Mutating a minibinder against a KTSC domain

The target is a KTSC domain-containing protein from Candidatus Berkelbacteria.

Target sequence: MEETKQEVGERIRVLASFAPHKILIHFFNWRNRNYRVDTANLFHIEKSNNRSFYHFAVSAAGNDYQIVFNPTTLEWYLRDIVNR

Starting binder: QKKEKLIIAIRFFVQAMRILKNSDDPEIKKAAKKARKDSKEQIKKLLSEETLEEIKKLAFAAADENSPNADSLFDVSNFSKKEVKEAIEEIKKQ

A model of the two together, with the target as the first chain:
Amino acid sequence: MEETKQEVGERIRVLASFAPHKILIHFFNWRNRNYRVDTANLFHIEKSNNRSFYHFAVSAAGNDYQIVFNPTTLEWYLRDIVNR
Amino acid sequence: QKKEKLIIAIRFFVQAMRILKNSDDPEIKKAAKKARKDSKEQIKKLLSEETLEEIKKLAFAAADENSPNADSLFDVSNFSKKEVKEAIEEIKKQ
């Protein structure tokens, strides 16, 4: 049984909470469709040249997504989709 | 960074308020209410170390009047000055 990975690299819109102890991701909108998030985990903070990028492993609708947040630009990106 | 965290919290708060005004979906509204509550709580925690004037400065700096698209349900990346002012007034409420 082999997972497939689809590289995307597209900007998305995200409904999230910035709670005292973590960022919670509730929904994301990709290609004008809303995806209800089942789980989201911050697994990596990439730091380079005074920039930080927050990498989340997100599950929704039976697939896994890698979503990146740039706190400097306040933009969210869908990086990868991992189909199960 | 404390200022970076405050900007993020304010942005999520303003986005949640816009979604609550513009969405008819009960599940999305429920999530937006939680996002508003969580983000307000974080702002208030951080505010104990910042003045309200600094909050206004950071909120306006996070606003992107040139963001091109407000058509999608979740396209709350562009904030008007009015939306920022309304959010600041809501944060001031107890």
């Amino acid at each position: 049984m082999e997972e497939t990975k689809q590289e995307v690299g597209e900007r998305i819109r995200v409904l999230a909470s910035f709670a005292p102890h973590k960022i919670l991701i509730h929904f994301f909108n990709w290609r004008n469709r809303n995806y209800r998030v089942d789980t989201a985990n911050l697994f990596h903070i990439e730091k380079s040249n005074n920039r930080s990028f927050y990498h989340f492993a997100v599950s929704a609708a039976g697939n896994d997504y890698q979503i990146v947040f740039n706190p400097t630009t306040l933009e969210w990106y869908l990086r990868d989709i991992v189909n199960r | 960074q404390k200022k970076e965290k405050l900007i993020i919290a304010i942005r999520f708060f303003v986005q949640a308020m816009r979604i609550l005004k513009n969405s008819d979906d009960p599940e999305i509204k429920k999530a937006a209410k939680k996002a508003r509550k969580d983000s307000k709580e974080q702002i208030k925690k951080l505010l104990s170390e910042e003045t309200l004037e600094e909050i206004k400065k950071l909120a306006f700096a996070a606003a992107d009047e040139n963001s091109p698209n407000a058509d999608s349900l979740f396209d709350v990346s562009n904030f008007s000055k009015k939306e920022v002012k309304e959010a600041i007034e809501e944060i001031k409420k107890q």

Every structure here, and every gain, loss or neutral effect, is a computational estimate rather than a measurement.

On this prediction, Q42→R/F74→L would make binding no different. In binder helix 2, R42 keeps the glutamine's contact with target F18 and adds a hydrogen bond to the backbone of target P20. In the binder's loop, F74 lies against target R13, L15, F27, F28, N29 and N34, whereas leucine finds no lasting contact. A gain may offset a loss, but the pair cannot establish that. The starting binder remains the parent sequence.

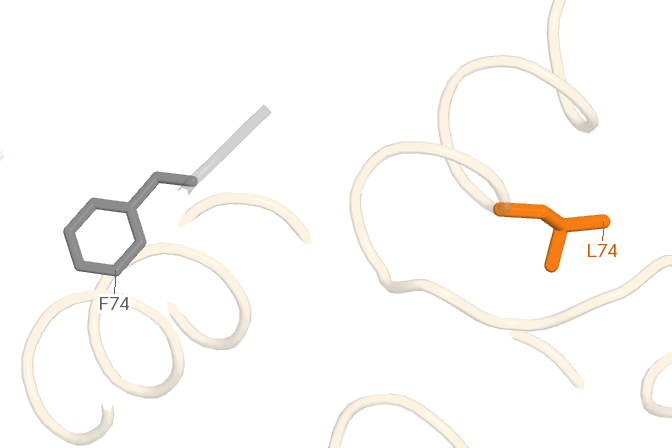
F74→L, with the old binder overlaid on the new pose and no target residue near enough to draw; close-ups show old side chains in gray, new ones in orange and target residues in blue. Each close-up shows one of several predicted models, with close polar atoms joined by dashes; the text goes by what most predictions agree on, which may be fewer bonds.

With A35→W/F74→I, the modelled association seems to deteriorate sharply, and the binder can no longer be placed reliably. A35, in helix 2, sits against target S17, where a bulky tryptophan may not fit. Isoleucine also removes the loop's aromatic ring, so either mutation could be responsible. Neither is kept.

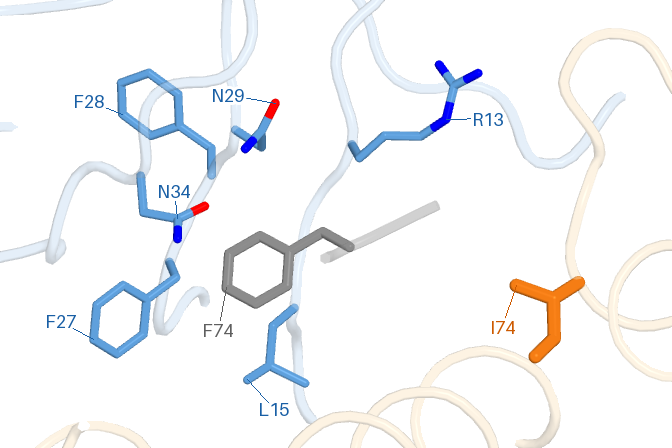
F74→I overlaid on the earlier pose, with target R13, L15, F27, F28, N29 and N34.

Should E4→P/A32→P be made, recognition of the target is expected to deteriorate greatly. Binder E4 rests on target P71, and A32 just grazes target L15. The variant has no convincing docking arrangement and is dropped. Proline lacks the amide hydrogen that helices rely on, so these mutations may distort helices 1 and 2.

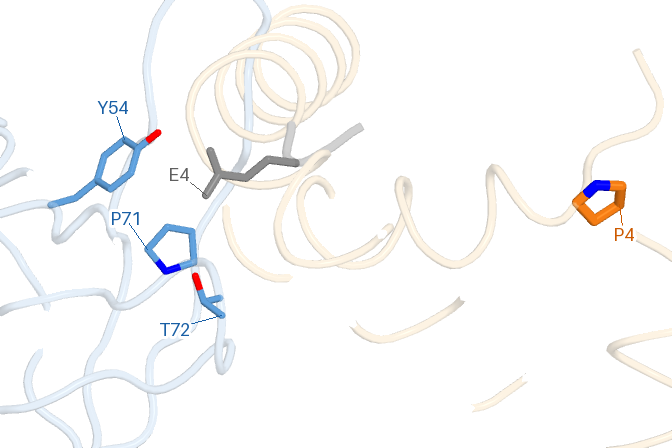
E4→P overlaid on the earlier pose, with target Y54, P71 and T72.

S77→M has no appreciable effect on predicted binding. Neither side chain at this binder loop position holds a contact with the target. Elsewhere, binder I8 gains target L74 and binder I28 gains target N34, while binder S39 loses its hydrogen bond to the backbone of target F18. The parent sequence stays as it is.

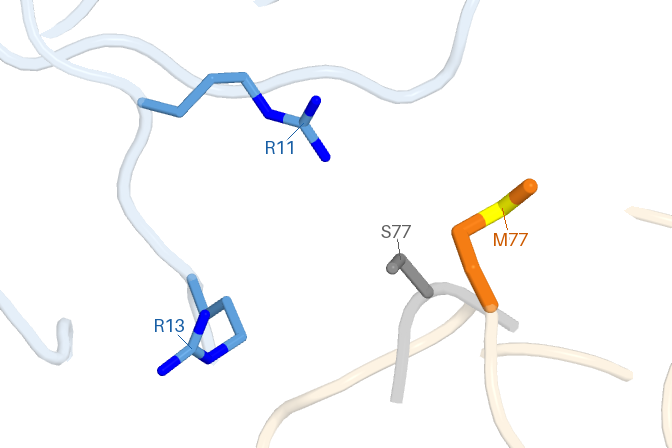
S77→M, with target R11 and R13.

By the same calculation, Q15→L/I19→M would make binding much weaker. Both positions lie in binder helix 1, where Q15 brushes target V14 and I19 packs against target L15. The variant yields no dependable complex and is discarded. Added hydrophobicity at 15 and a more flexible chain at 19 do not help together, but their separate effects are unknown.

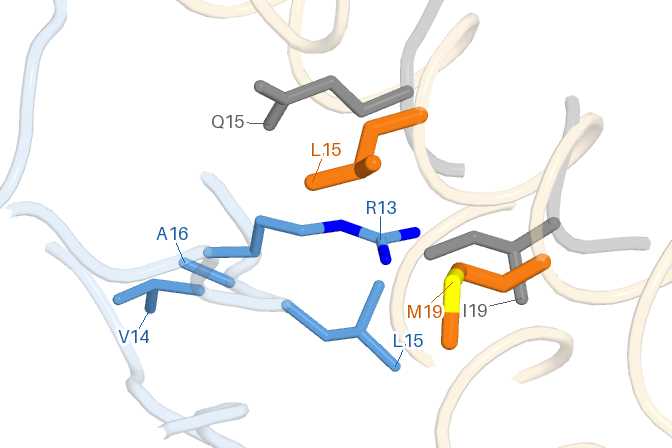
Q15→L/I19→M, with target R13, V14, L15 and A16.

With R11→I/A32→E, the computed association seems to deteriorate severely, leaving no well-defined binding mode. In helix 1, R11 lies against target L74, and β-branched isoleucine may suit that helix less well. In helix 2, glutamate puts a charge where alanine skims the nonpolar target L15, which could also be costly. The pair is not retained.

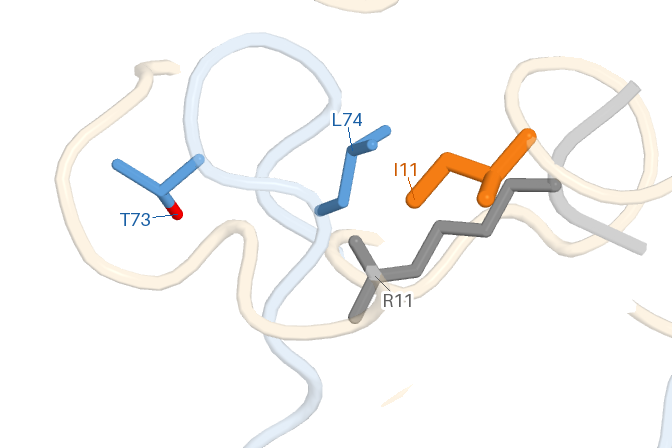
R11→I overlaid on the earlier pose, with target T73 and L74.

Should F12→V/I19→F be made, predicted recognition will fall steeply. From helix 1, F12 covers target A16, S17, F18, F69 and W76, a largely hydrophobic patch that valine is probably too small to fill. Phenylalanine at 19 may meanwhile crowd target L15. No reliable complex emerges to distinguish these explanations, and both mutations are dropped.

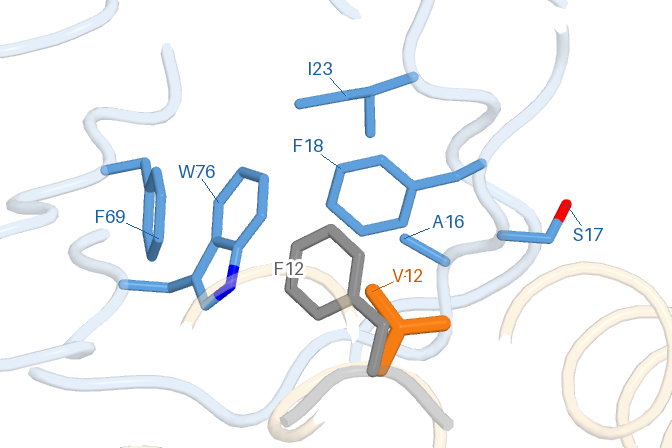
F12→V, with target A16, S17, F18, F69 and W76.

S72→A leaves predicted binding essentially unchanged. Serine and alanine at this binder loop position make only glancing contact with target R13, so the hydroxyl appears dispensable. The backbone of binder D71 gains a hydrogen bond to that arginine, and binder I28 meets target N34, without a net benefit. The parent sequence keeps its serine.

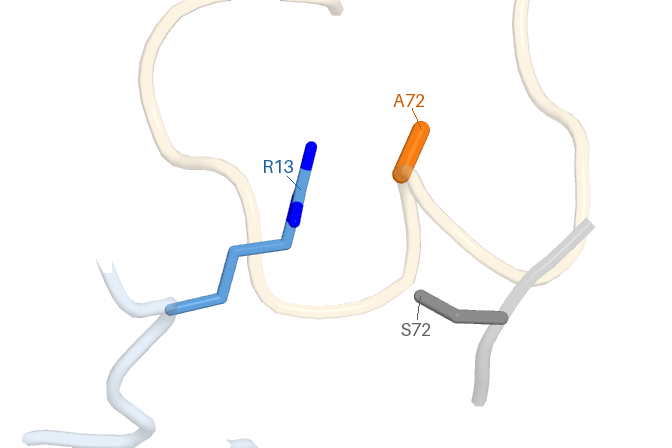
S72→A, with the old binder overlaid on the new pose beside target R13.

In the model, R11→L would make binding no different. Leucine packs against target L74 just as arginine does, which suggests that this helix 1 contact depends on the hydrocarbon part of the side chain and does not require a positive charge. R11 stays.

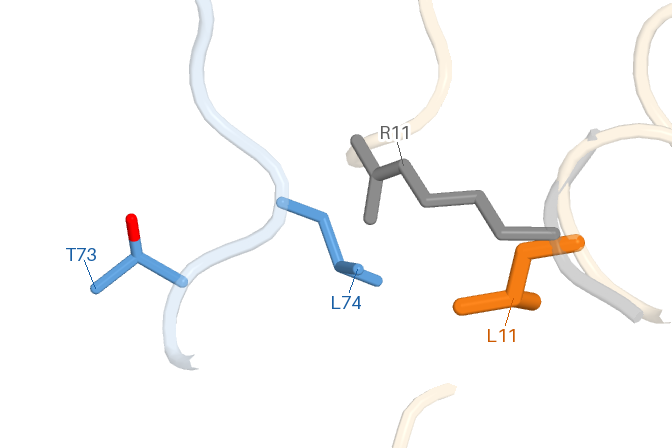
R11→L, with target T73 and L74.

With I28→E/D38→A, the predicted association seems to deteriorate greatly, and the binder's position becomes uncertain. Both mutations alter helix 2. Glutamate brings a charge to the spot where I28 meets the ring of target F27. Alanine removes the carboxylate of D38, which hydrogen-bonds to target S17 while the residue rests against S17 and A19. Either could be damaging, and neither is carried forward.

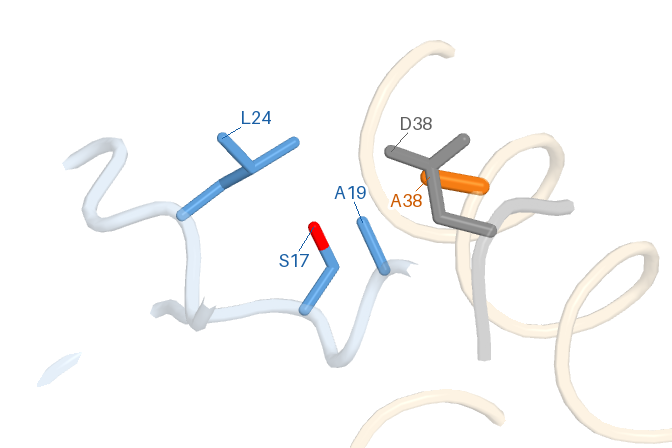
D38→A, with target S17, A19 and L24.

Should D38→M be made alone, recognition is again expected to suffer heavily, with no trustworthy model of the complex. Methionine is longer than aspartate and cannot reproduce its hydrogen bond to target S17. Like alanine, it lacks a short polar group, which this site probably needs. D38 stays.

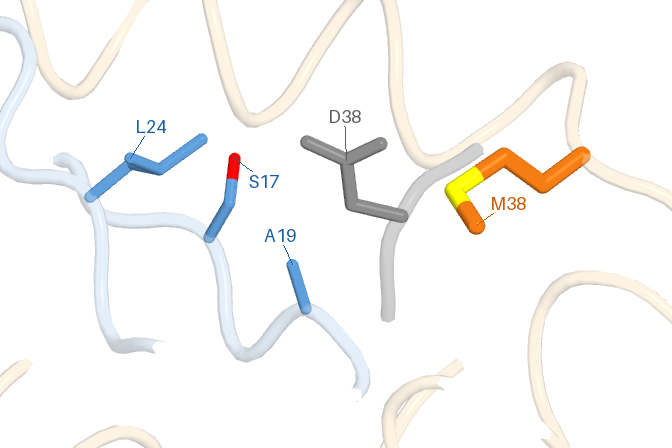
D38→M overlaid on the earlier pose, with target S17, A19 and L24.

Q42→M/D71→N improves predicted binding. In helix 2, methionine keeps the contact with target F18 and extends to target P20, offering a flexible nonpolar chain to two nonpolar rings. Loop position 71 loses its charge but has no persistent target contact before or after. The packing of M42 is the more visible explanation, although neither mutation is tested alone. This variant becomes the parent sequence.

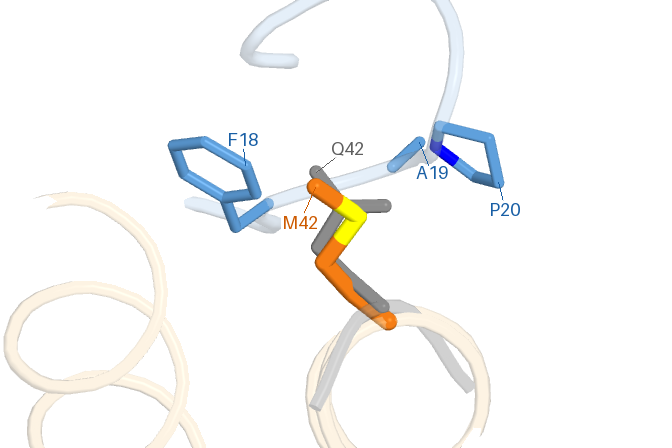
Q42→M, with target F18, A19 and P20.

On this prediction, I8→V/F12→Q would make binding much weaker. In helix 1, valine keeps target F18 and L74 but exchanges target P71 for F69. Q12 hydrogen-bonds to the backbone of target A16 and F18, yet packs only against F18, giving up the phenylalanine's packing on A16, S17 and F69. Binder M42 shifts from target F18 to A19, and binder K5 and A35 lose their contacts. The new hydrogen bonds apparently cannot repay the lost packing, and the pair is dropped.

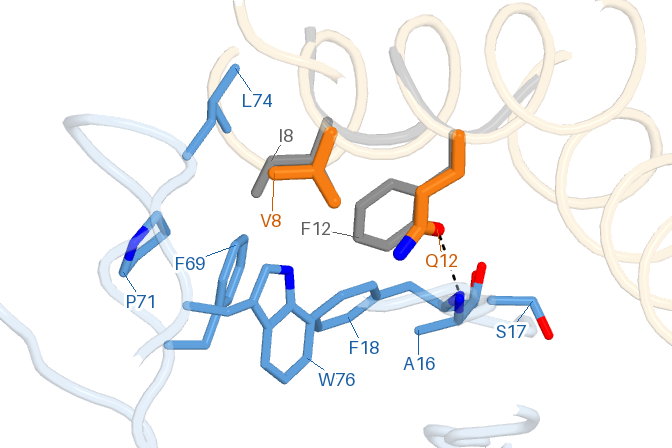
I8→V/F12→Q, with target A16, S17, F18, F69, P71 and L74.

With F12→Y, the modelled association seems to improve. Tyrosine keeps a ring against target A16 and F18 and adds a hydrogen bond to target W76, though it no longer packs on S17 or F69. Binder E41 and K45 now reach target P20, while binder K5 and A35 lose their contacts. Unlike glutamine, tyrosine supplies a polar group without sacrificing the ring, which plausibly explains the gain. Y12 joins the parent sequence.

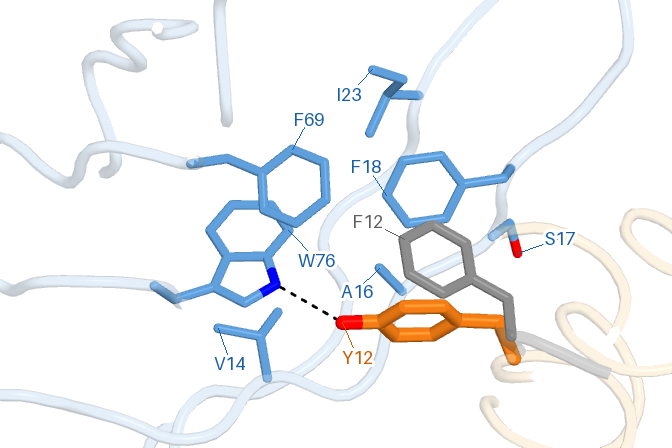
F12→Y, with target A16, S17, F18, F69 and W76.

Should R11→E/N69→I be made, computed recognition will deteriorate substantially. E11 still lies against target L74, binder loop position 69 stays clear of the target, and only the contact between binder E41 and target P20 disappears. The contacts do not explain so large a loss, though charge reversal or an altered loop might. The variant is set aside.

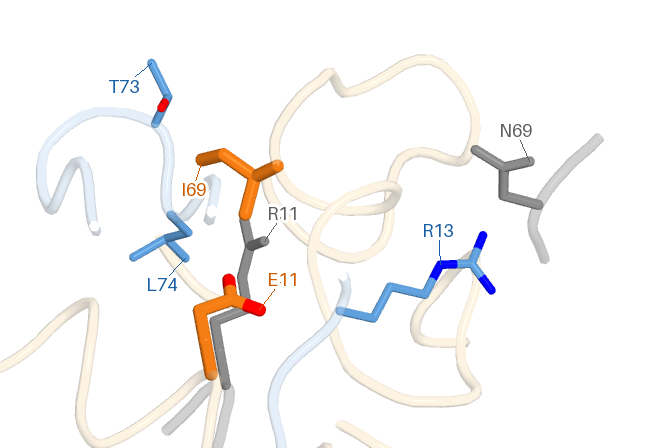
R11→E/N69→I, with target R13, T73 and L74.

Y12→P greatly weakens predicted binding, and no credible complex is obtained. Proline removes both the aromatic packing on target A16 and F18 and the hydrogen bond to target W76, and it probably kinks helix 1 as well. Y12 is retained.

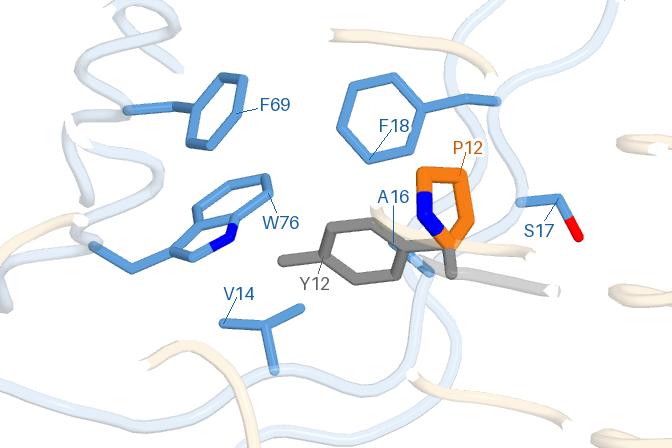
Y12→P overlaid on the earlier pose, with target A16, F18, F69 and W76.

According to the calculation, F74→Y would make binding far weaker. The loop tyrosine keeps target R13, V14, L15, N29 and N34, and hydrogen-bonds to N34, but loses target F27. Binder D75 loses its salt bridge to target R13, and binder E4 and I8 lose target P71 and F69, respectively. Because the earlier leucine variant sheds this position's contacts without a net penalty, the cost may come from the hydroxyl displacing the wider interface. F74 stays.

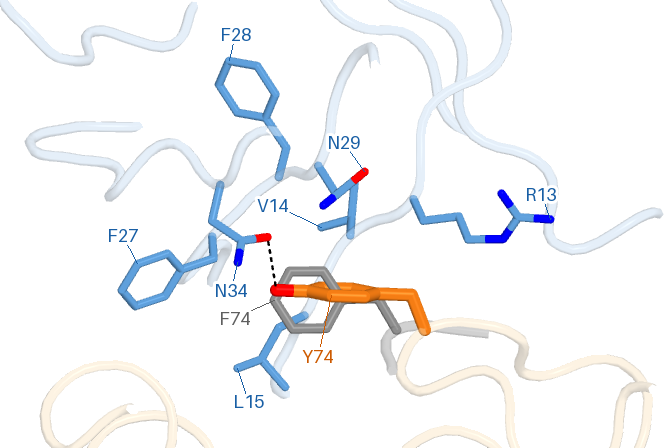
F74→Y, with target R13, V14, L15, F27, N29 and N34.

With K34→Q/S39→N, the predicted association seems to improve. In helix 2, Q34 rests on target H26 as lysine does. Whereas S39 only brushes target F18, N39 packs against target S17 and hydrogen-bonds to the backbone of A16 and F18. An amide can both donate and accept hydrogen bonds, which suits the exposed backbone of a strand. N39 is thus the likelier contributor, though the pair is not separated. Both enter the parent sequence.

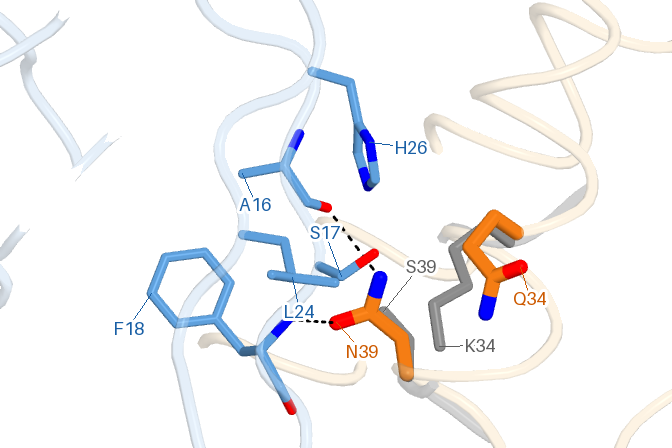
K34→Q/S39→N, with target A16, S17, F18 and H26.

Should K5→Y be made, recognition is predicted to deteriorate. In the current parent sequence, this helix 1 lysine has no stable contact with the target, and tyrosine makes none either. The contacts leave the loss unexplained, and K5 is kept.

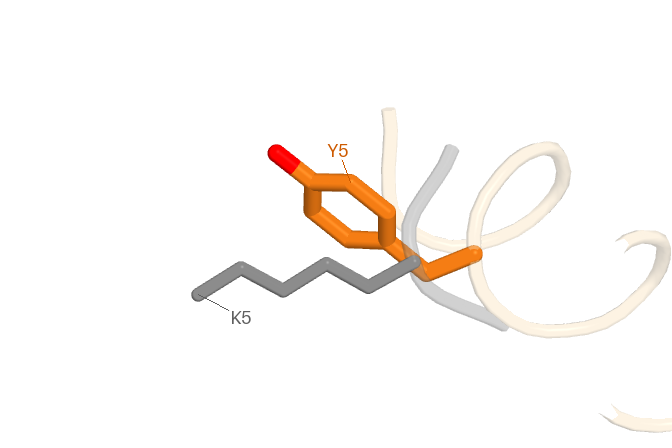
K5→Y, with no target residue near enough to draw.

The best design carries F12→Y/K34→Q/S39→N/Q42→M/D71→N. It is predicted to bind far better than the starting binder, and its interface is modelled with confidence.

Final binder: QKKEKLIIAIRYFVQAMRILKNSDDPEIKKAAKQARKDNKEMIKKLLSEETLEEIKKLAFAAADENSPNANSLFDVSNFSKKEVKEAIEEIKKQ

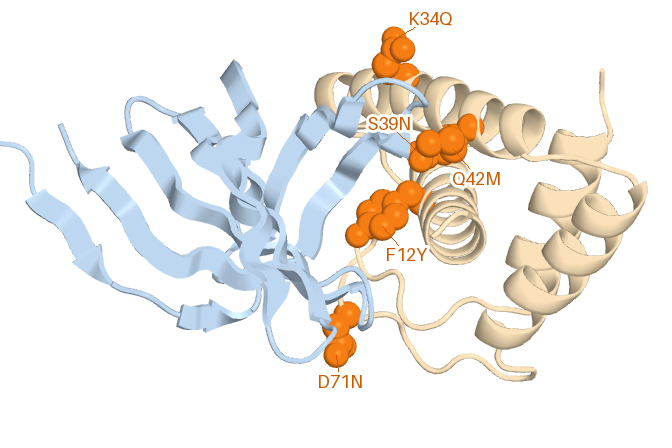
The final complex, with the target in pale blue, the binder in pale orange and side chains that differ from the start as orange spheres.

Against this target, the predictions favor hydrophobic packing combined with well-placed polar groups. Binder position 12 needs an aromatic ring over target A16 and F18, preferably tyrosine, which also bonds to target W76. Beside it, binder I8 covers target F18, F69, P71 and L74, while position 11 accepts arginine or leucine. Binder I19 and I28 supply nonpolar contacts to target L15 and F27, respectively.

Along the target strand from A16 to A19, the models favor short polar side chains: aspartate at binder 38 for target S17, and asparagine at 39, introduced together with Q34, for the backbone. Methionine at 42, introduced with N71, suits target F18 and P20. In the binder's loop, phenylalanine is preferred to tyrosine at 74, next to the salt bridge from D75 to target R13.

The predictions argue against helical prolines, loss of the ring at 12 and nonpolar replacements for D38. Bulk at 35 and negative charge at 11, 28 or 32 are also suspect, though tested only in pairs. An added hydrogen bond appears most useful when the surrounding packing survives.